# Designing a minibinder against Ralstonia aldehyde dehydrogenase

The target is aldehyde dehydrogenase from Ralstonia, possibly a single domain of it: MKILLLDPPLIAPKVVWLASIGQVRLGAHLHGEWCIGVGERNTVLSKPEDMMPLLPLLEMDRVRFYGHLYKVAQDRAELAGIVQSFPEALLLRVSFESSVSDYWPMKAIDWIKAAGKVTPDVRGSLSTMLNKSWVPQRLRQRVEMLVKNSE

The starting binder is: MSIEVILDDGDVFFIPYEDDSIIIGNIYYDGKWYEVEVESSDIDEEDGSVTISEDDLKPISEQ

Modelled complex:
Amino acid sequence: MKILLLDPPLIAPKVVWLASIGQVRLGAHLHGEWCIGVGERNTVLSKPEDMMPLLPLLEMDRVRFYGHLYKVAQDRAELAGIVQSFPEALLLRVSFESSVSDYWPMKAIDWIKAAGKVTPDVRGSLSTMLNKSWVPQRLRQRVEMLVKNSE
Amino acid sequence: MSIEVILDDGDVFFIPYEDDSIIIGNIYYDGKWYEVEVESSDIDEEDGSVTISEDDLKPISEQ
């Protein structure tokens, strides 16, 4: 499976496609809503569950992903506001809320460290995850440190 | 790494794969959470994908 950052982006009538992950496309409606496309289906990204097909994005360096978005916004001024609204918190939340192993959670923690902040909603999902019996001590310690260092 | 799980209706999900012979993950499909179980031998080595039937999905208890 390979993540492709689409440069130039793929322009469709109402959507700009910015990346693909296998058969999943990540894009933004010109009215400011982020979405995914699979075949002819389009889903607006409004809740953590909608982000499930995007979990592999966490395998990518956060700086590289946002660098791509900012380059697209530089090249296309009409996209500047949309790039700033990528629903990262939903991606992070679903990684903590849906996982049965530390694979996605560890990568999501790296994204949080790169961002330099923990939002309240994400902090809640981290706390809920720690109640699960599968959580290894290594993951628990990293989450506890991350929460202690946040405001 | 992750593998691409394709349902018969065309929906696509990704679950973690860490060298196990049996791979287990959660998906959100049609408003519900399911557990999927995939044998690593069924994964297409070139694409890193597997197609499974909706009938093979195991609903997750909310309790």

All structures and binding effects here are predicted by computer, and none has been measured.

## The second strand and its neighbors

What happens when the binder changes valine 12 to isoleucine, asparagine 26 to valine and isoleucine 43 to valine? Val12 rests on the target's Val24 and Val38, Asn26 hydrogen-bonds to the target's Ser98 backbone, and Ile43 has no lasting contact.

This candidate comes out ahead in the prediction and becomes the best design so far. Ile12 adds the target's Gln23 to its contacts, Val26 trades the hydrogen bond for packing against the target's Val100, and Val43 stays clear. Extra nonpolar contact may explain the gain.

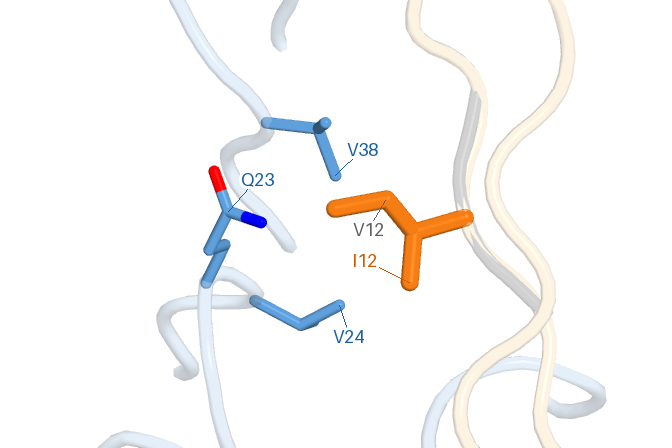
Valine 12 to isoleucine beside the target's Gln23, Val24 and Val38, with the old side chain gray, the new one orange and target residues blue. Dashes in these pictures mark polar contacts in a single prediction; only those that persist from model to model count as bonds in the text.

How about glycine 10 to leucine, aspartate 11 to glycine, isoleucine 12 to valine and proline 16 to lysine? On the target, Gly10 grazes Val38, Asp11 forms a salt bridge with Arg41, Ile12 holds its patch, and Pro16 lies against Tyr103 and Trp104.

Computed binding drops sharply, and the binder shifts position. Leu10 meets the target's Leu4 and Gln23, Gly11 loses the salt bridge, Val12 loses steady contact, and Lys16 keeps only Tyr103. Weakening several anchors together probably causes the shift.

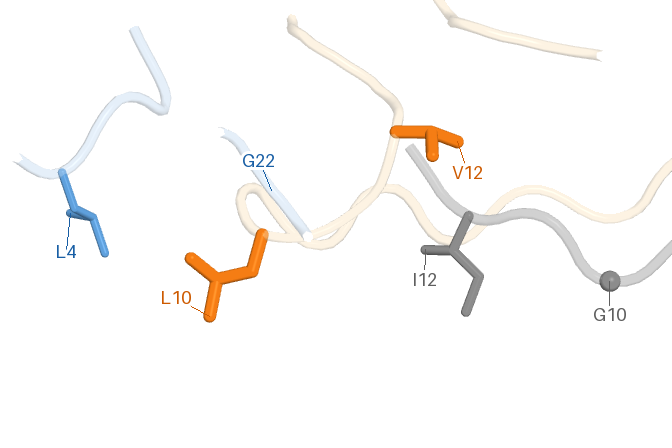
Glycine 10 to leucine and isoleucine 12 to valine near the target's Leu4 and Gly22, with the old binder overlaid on the new pose.

What follows from glutamate 4 to serine, aspartate 9 to tryptophan, proline 16 to methionine and tryptophan 33 to tyrosine? Glu4 brushes the target's Gly22 and Gln23, Asp9 pairs with its Arg41, Pro16 sits on its aromatic pair, and Trp33 covers its Glu49, Met52 and Ser98.

The candidate is much less likely to bind, by the model, and has no reliable placement. Losing Asp9's charge or Pro16's compact ring could be responsible.

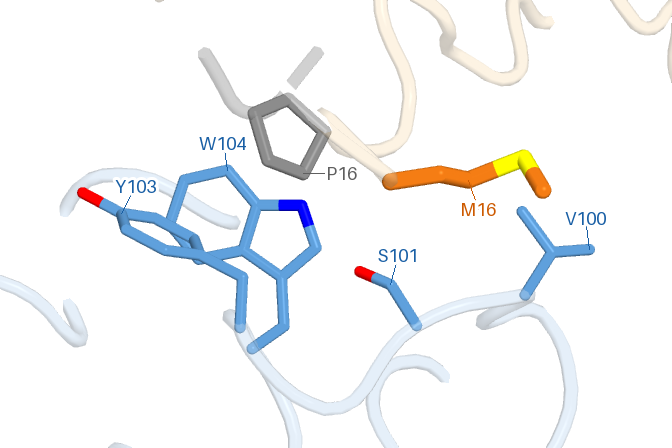
Proline 16 to methionine, overlaid on the earlier pose near the target's Tyr103 and Trp104.

What do isoleucine 6 to phenylalanine, isoleucine 12 to glutamine, glutamate 18 to lysine and isoleucine 27 to methionine do? Ile6 and Ile27 skim the target's Gln23 and Met52, respectively. Ile12 covers the target's valines, while Glu18 touches its Tyr103 and lies near its like-charged Asp102.

Predicted binding falls steeply, leaving the pose uncertain. Lys18 should relieve the repulsion, but polar Gln12 is probably a poor match for two valines.

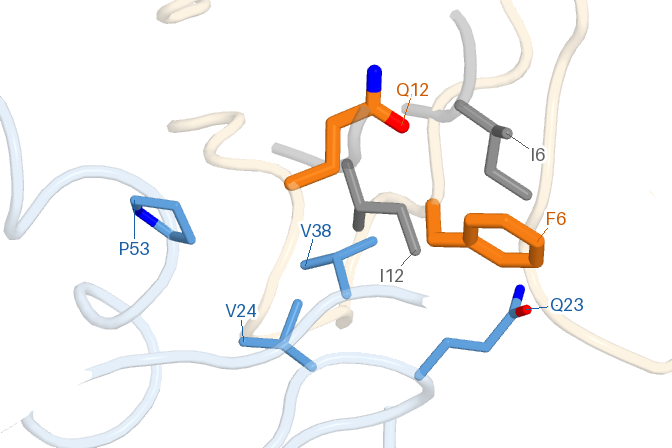
Isoleucine 12 to glutamine and isoleucine 6 to phenylalanine, overlaid on the earlier pose near the target's Gln23, Val24 and Val38.

## The aromatic side chains and the first strand

Where do isoleucine 24 to threonine, tyrosine 28 to phenylalanine and tryptophan 33 to tyrosine lead? Ile24 makes no regular contact, Tyr28 leans on the target's Glu49, and Trp33 spans the target's Glu49, Met52 and Ser98.

In the prediction, this candidate scores above the best design so far and replaces it. Thr24 stays clear, Phe28 keeps Glu49, and Tyr33 keeps Met52 and Ser98. The binder's Glu18 also no longer sits near the target's Asp102. Reduced repulsion or a better fit of smaller rings may help. Tyr33's presence here suggests that it does not by itself explain the earlier loss.

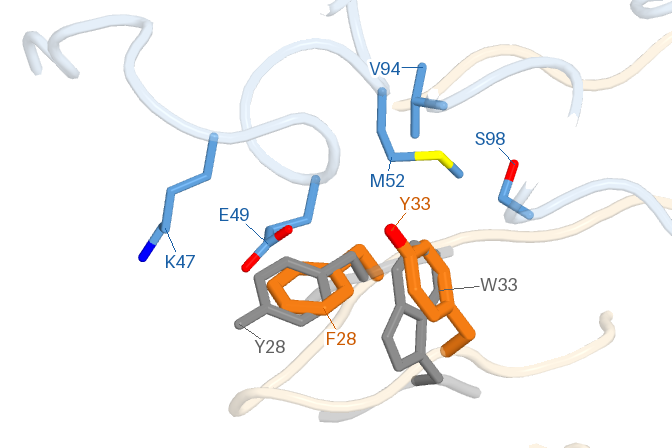
Tryptophan 33 to tyrosine and tyrosine 28 to phenylalanine near the target's Glu49, Met52 and Ser98.

What about serine 2 to asparagine, glycine 10 to isoleucine and isoleucine 12 to aspartate? On the target, Ser2 touches Trp104, Gly10 lightly meets Val38 and Arg41, and Ile12 packs against Gln23, Val24 and Val38.

The candidate comes out far behind in the prediction, without a dependable pose. Burying Asp12's charge against valines would be costly, and Ile10 may crowd a spot that suits glycine.

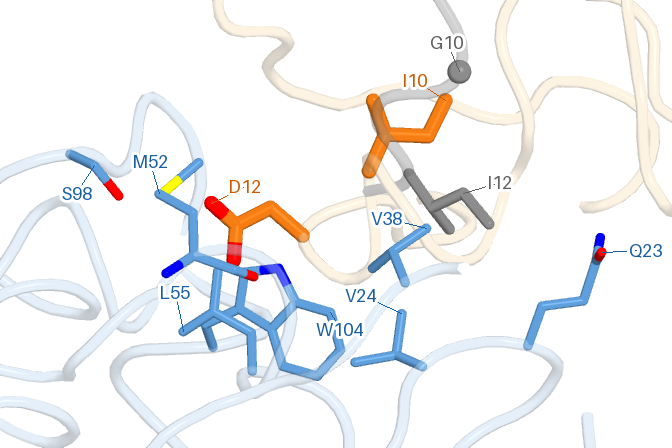
Isoleucine 12 to aspartate and glycine 10 to isoleucine, overlaid on the earlier pose with the target's Gln23, Val24 and Val38.

How does the binder respond to serine 2 to leucine, aspartate 9 to isoleucine, valine 26 to alanine and phenylalanine 28 to leucine? Ser2 adjoins the target's Trp104, and Asp9 has a backbone hydrogen bond with its Arg41. Val26 contacts the target's Met52 and Val100, and Phe28 its Glu49.

Computed binding goes down a long way, and no clear arrangement emerges. Two polar residues turn greasy while two packing residues shrink, and either effect could matter.

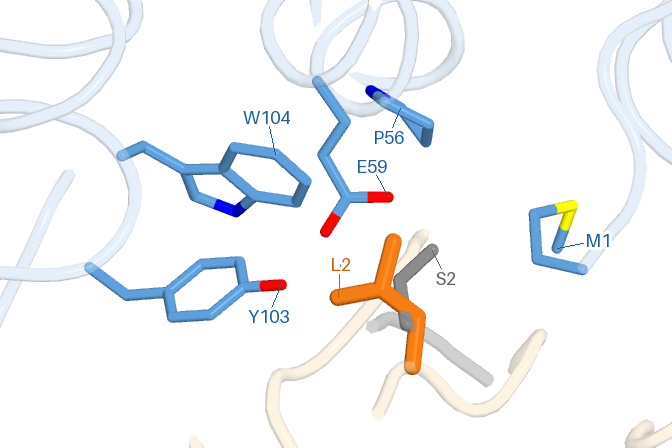
Serine 2 to leucine near the target's Met1, Glu59 and Trp104.

What comes of aspartate 11 to proline, phenylalanine 14 to glutamine and isoleucine 15 to lysine? Asp11 pairs with the target's Arg41, and Ile15 just reaches its Trp104. Phe14 nestles among the target's Met1, Ile21, Val24, Pro53 and Pro56.

By the model, binding becomes far less likely, and the placement is unresolved. Proline removes the charge and can disrupt a strand, while glutamine probably suits that oily pocket poorly.

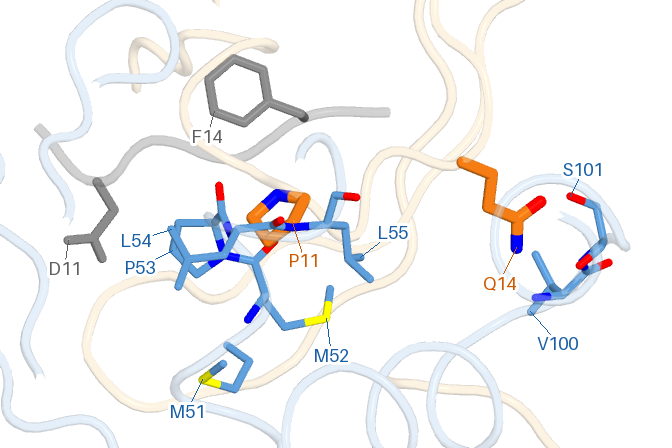
Phenylalanine 14 to glutamine and aspartate 11 to proline, overlaid on the earlier pose with the target's Met52, Pro53 and Val100.

## The rim and the target's Tyr103 and Trp104

What changes with isoleucine 27 to valine, serine 40 to arginine, glycine 48 to leucine and isoleucine 60 to leucine? Ile27 grazes the target's Met52 and Ile60 its Val100, while Ser40 and Gly48 have no stable contacts.

Computed binding goes up, making this the best design so far. Val27 and Leu60 keep the same light touches, Arg40 stays clear, and Leu48 brushes the target's Met1. These contacts hardly explain the gain, though leucine may steady the binder's fifth strand better than glycine does.

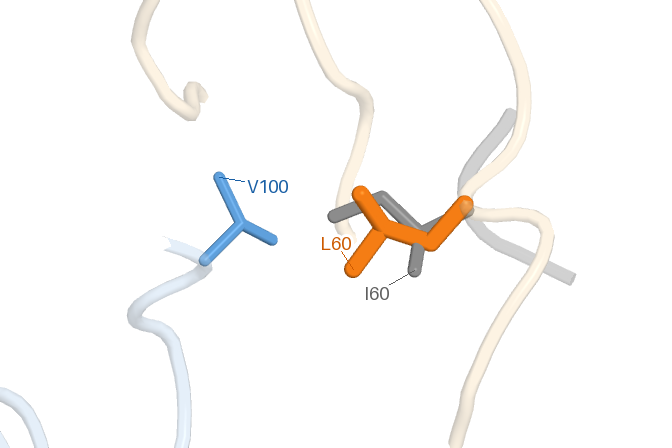
Isoleucine 60 to leucine beside the target's Val100.

And proline 16 to lysine, tyrosine 33 to phenylalanine and proline 59 to leucine? Pro16 rests on the target's Tyr103 and Trp104, Tyr33 on its Glu49, Met52 and Ser98, and Pro59 has no consistent partner.

The predicted complex scores far below the best design so far and adopts another pose. Lys16 hydrogen-bonds to Tyr103 but loses Trp104. Phe33 moves onto the target's Met52, Leu55, Pro56 and Trp104, and Leu59 finds its Val100. These new contacts apparently fail to replace the original fit.

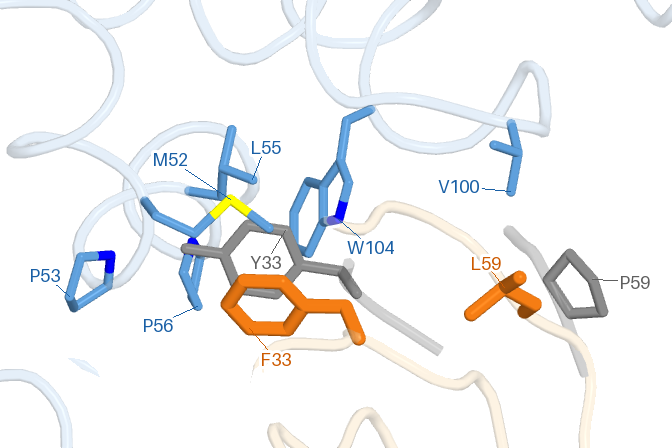
Tyrosine 33 to phenylalanine and proline 59 to leucine near the target's Met52, Val100 and Trp104, with the old binder overlaid on the new pose.

What is the effect of proline 16 to glutamate, valine 26 to isoleucine and phenylalanine 28 to tyrosine? Pro16 lies on the target's aromatic pair, Val26 against its Met52 and Val100, and Phe28 against its Glu49.

The candidate falls far behind in the prediction, with no trustworthy pose. Ile26 is a modest change and Tyr28 is present in earlier well-placed designs, so suspicion falls on charged Glu16 facing the rings.

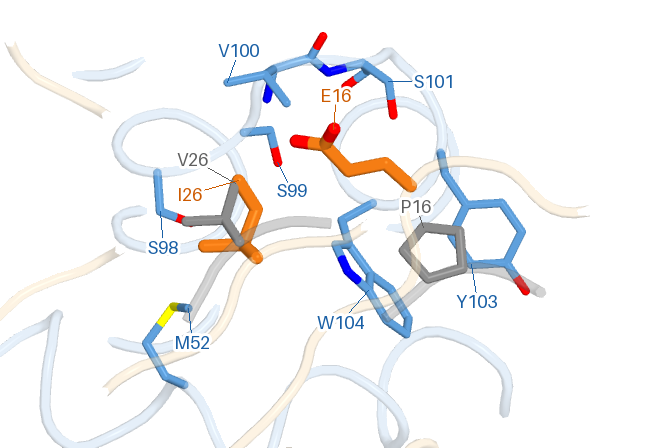
Proline 16 to glutamate and valine 26 to isoleucine, overlaid on the earlier pose near the target's Met52, Val100, Tyr103 and Trp104.

How do isoleucine 6 to leucine, aspartate 9 to asparagine and proline 16 to glutamate fare? On the target, Ile6 skims Gln23, Asp9 bonds through the backbone with Arg41, and Pro16 meets Tyr103 and Trp104.

Modelled binding drops heavily, and the binder's position is uncertain. Glu16 recurs with different companions, strengthening the case for proline, although losing Asp9's charge could contribute.

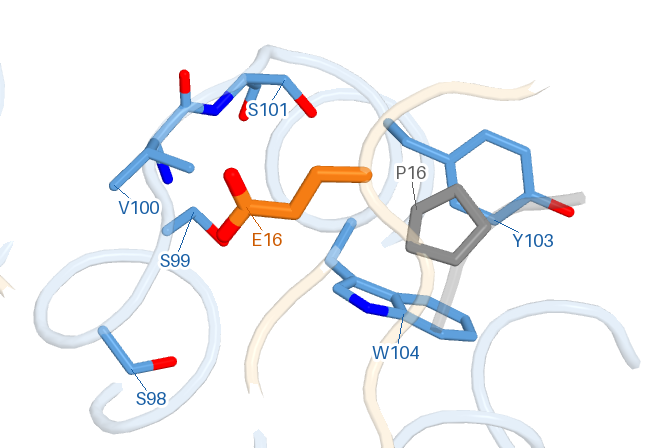
Proline 16 to glutamate, overlaid on the earlier pose beside the target's Tyr103 and Trp104.

## Phe14 and the surrounding contacts

What results from glutamate 4 to glutamine, aspartate 8 to glutamate and phenylalanine 14 to isoleucine? Glu4 touches the target's Met1 and hydrogen-bonds to its Gln23, Asp8 has no steady partner, and Phe14 fills its pocket.

The model makes this candidate much less likely to bind. Gln4 keeps Met1 and the bond to Gln23's backbone and adds the target's Gly22, while Glu8 stays clear. Ile14 retains the target's Pro53 and Pro56 but loses Met1, Ile21 and Val24, and the binder's Phe13 loses the target's Met52. Isoleucine seems too short to span the pocket.

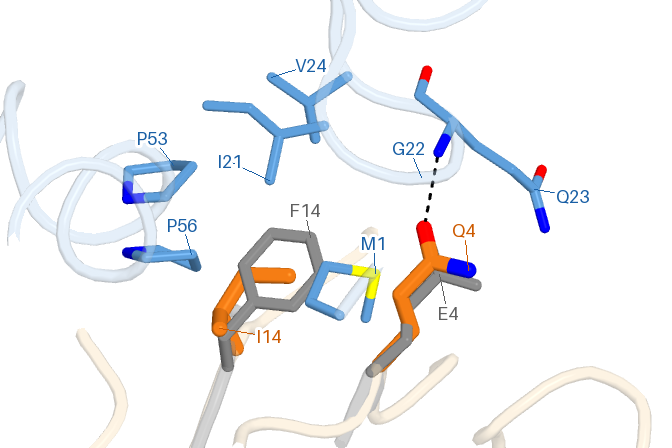
Phenylalanine 14 to isoleucine and glutamate 4 to glutamine among the target's Met1, Ile21, Gln23, Val24, Pro53 and Pro56.

What about serine 2 to lysine, phenylalanine 14 to isoleucine, proline 16 to lysine and phenylalanine 28 to tyrosine? Ser2 hydrogen-bonds to the target's Met1 and Glu59 and touches its Trp104. Phe14 occupies the pocket, Pro16 meets the target's rings, and Phe28 its Glu49.

Predicted binding is far weaker, with no settled pose. Ile14 and Lys16 both appear in earlier losses, and long Lys2 may disturb serine's close hydrogen bonds.

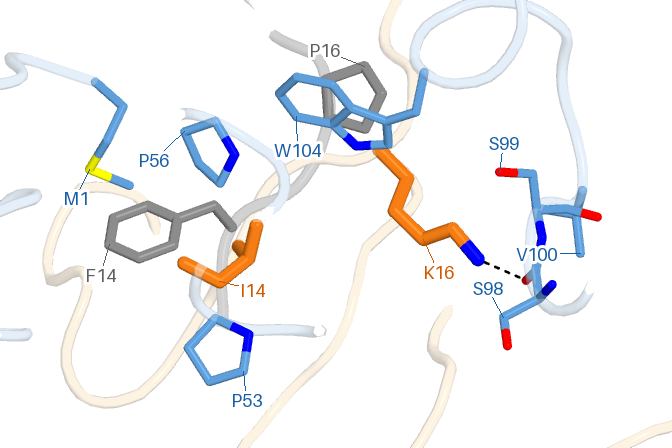
Phenylalanine 14 to isoleucine and proline 16 to lysine with the target's Met1, Pro53, Pro56 and Trp104.

What happens with aspartate 11 to leucine, phenylalanine 14 to leucine, glutamate 62 to asparagine and glutamine 63 to glutamate? Asp11 pairs with the target's Arg41, Phe14 sits in the pocket, and the two tail residues make no lasting contact.

This candidate lands far behind in the prediction and cannot be placed reliably. Leu11 cannot form a salt bridge, and Leu14 probably underfills the pocket.

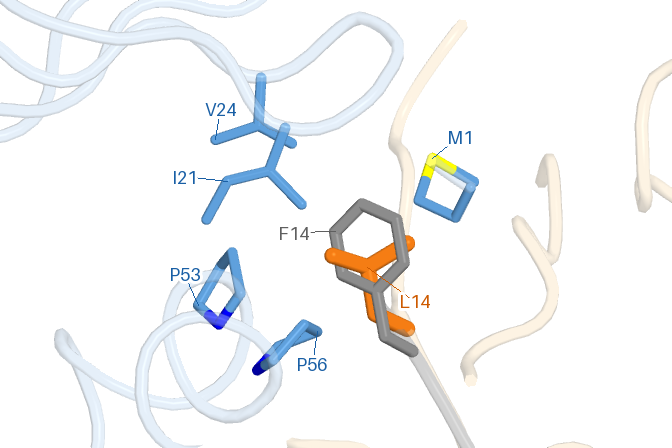
Phenylalanine 14 to leucine among the target's Met1, Ile21, Val24, Pro53 and Pro56.

What do isoleucine 12 to methionine, phenylalanine 28 to methionine, tyrosine 33 to methionine and leucine 48 to valine bring? Ile12 covers the target's valines, Phe28 its Glu49, and Tyr33 its Glu49, Met52 and Ser98. Leu48 grazes the target's Met1.

Computed binding falls greatly, with no convincing pose. Methionine is nonpolar but flexible, so it may lack the shape that branched and aromatic side chains provide.

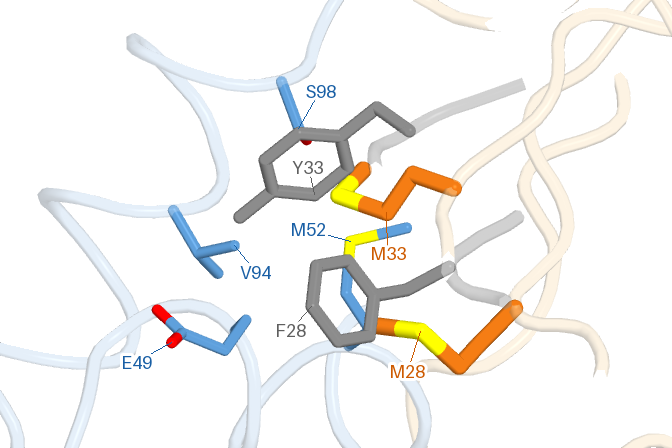
Tyrosine 33 to methionine and phenylalanine 28 to methionine, overlaid on the earlier pose near the target's Glu49, Met52 and Ser98.

## The whole interface

The best design overall is the candidate that introduces Val27, Arg40, Leu48 and Leu60, and it inherits Ile12, Thr24, Val26, Phe28, Tyr33 and Val43. It scores far above the start in the prediction, with a confidently modelled interface.

Its sequence is: MSIEVILDDGDIFFIPYEDDSIITGVVFYDGKYYEVEVERSDVDEEDLSVTISEDDLKPLSEQ

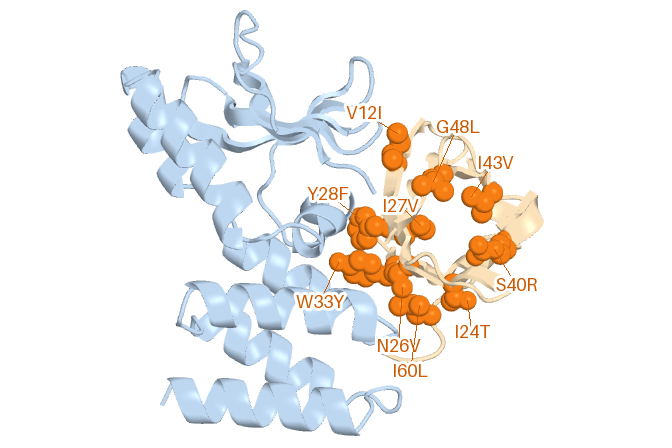
The final complex, with the target pale blue, the binder pale orange and side chains that differ from the start as orange spheres.

No substitution is tested alone, so individual preferences are inferred. The predictions favor a nonpolar second strand on the binder: branched Ile12 over the target's Val24 and Val38, aromatic Phe14 in the pocket between its Ile21 and Pro56, and compact Pro16 against its Tyr103 and Trp104. Alongside, they favor Val26 on the target's Met52 and Val100, with the rings of Phe28 and Tyr33 near its Glu49.

At the edges, the model prefers acidic Asp9 and Asp11 around small Gly10, facing the target's Arg41, with Ser2 and Glu4 hydrogen-bonding to the target's Glu59 and Gln23, respectively. The predictions argue against polar side chains at binder position 12, losing the ring at 14, long or charged residues at 16, and giving up the salt bridge at 11.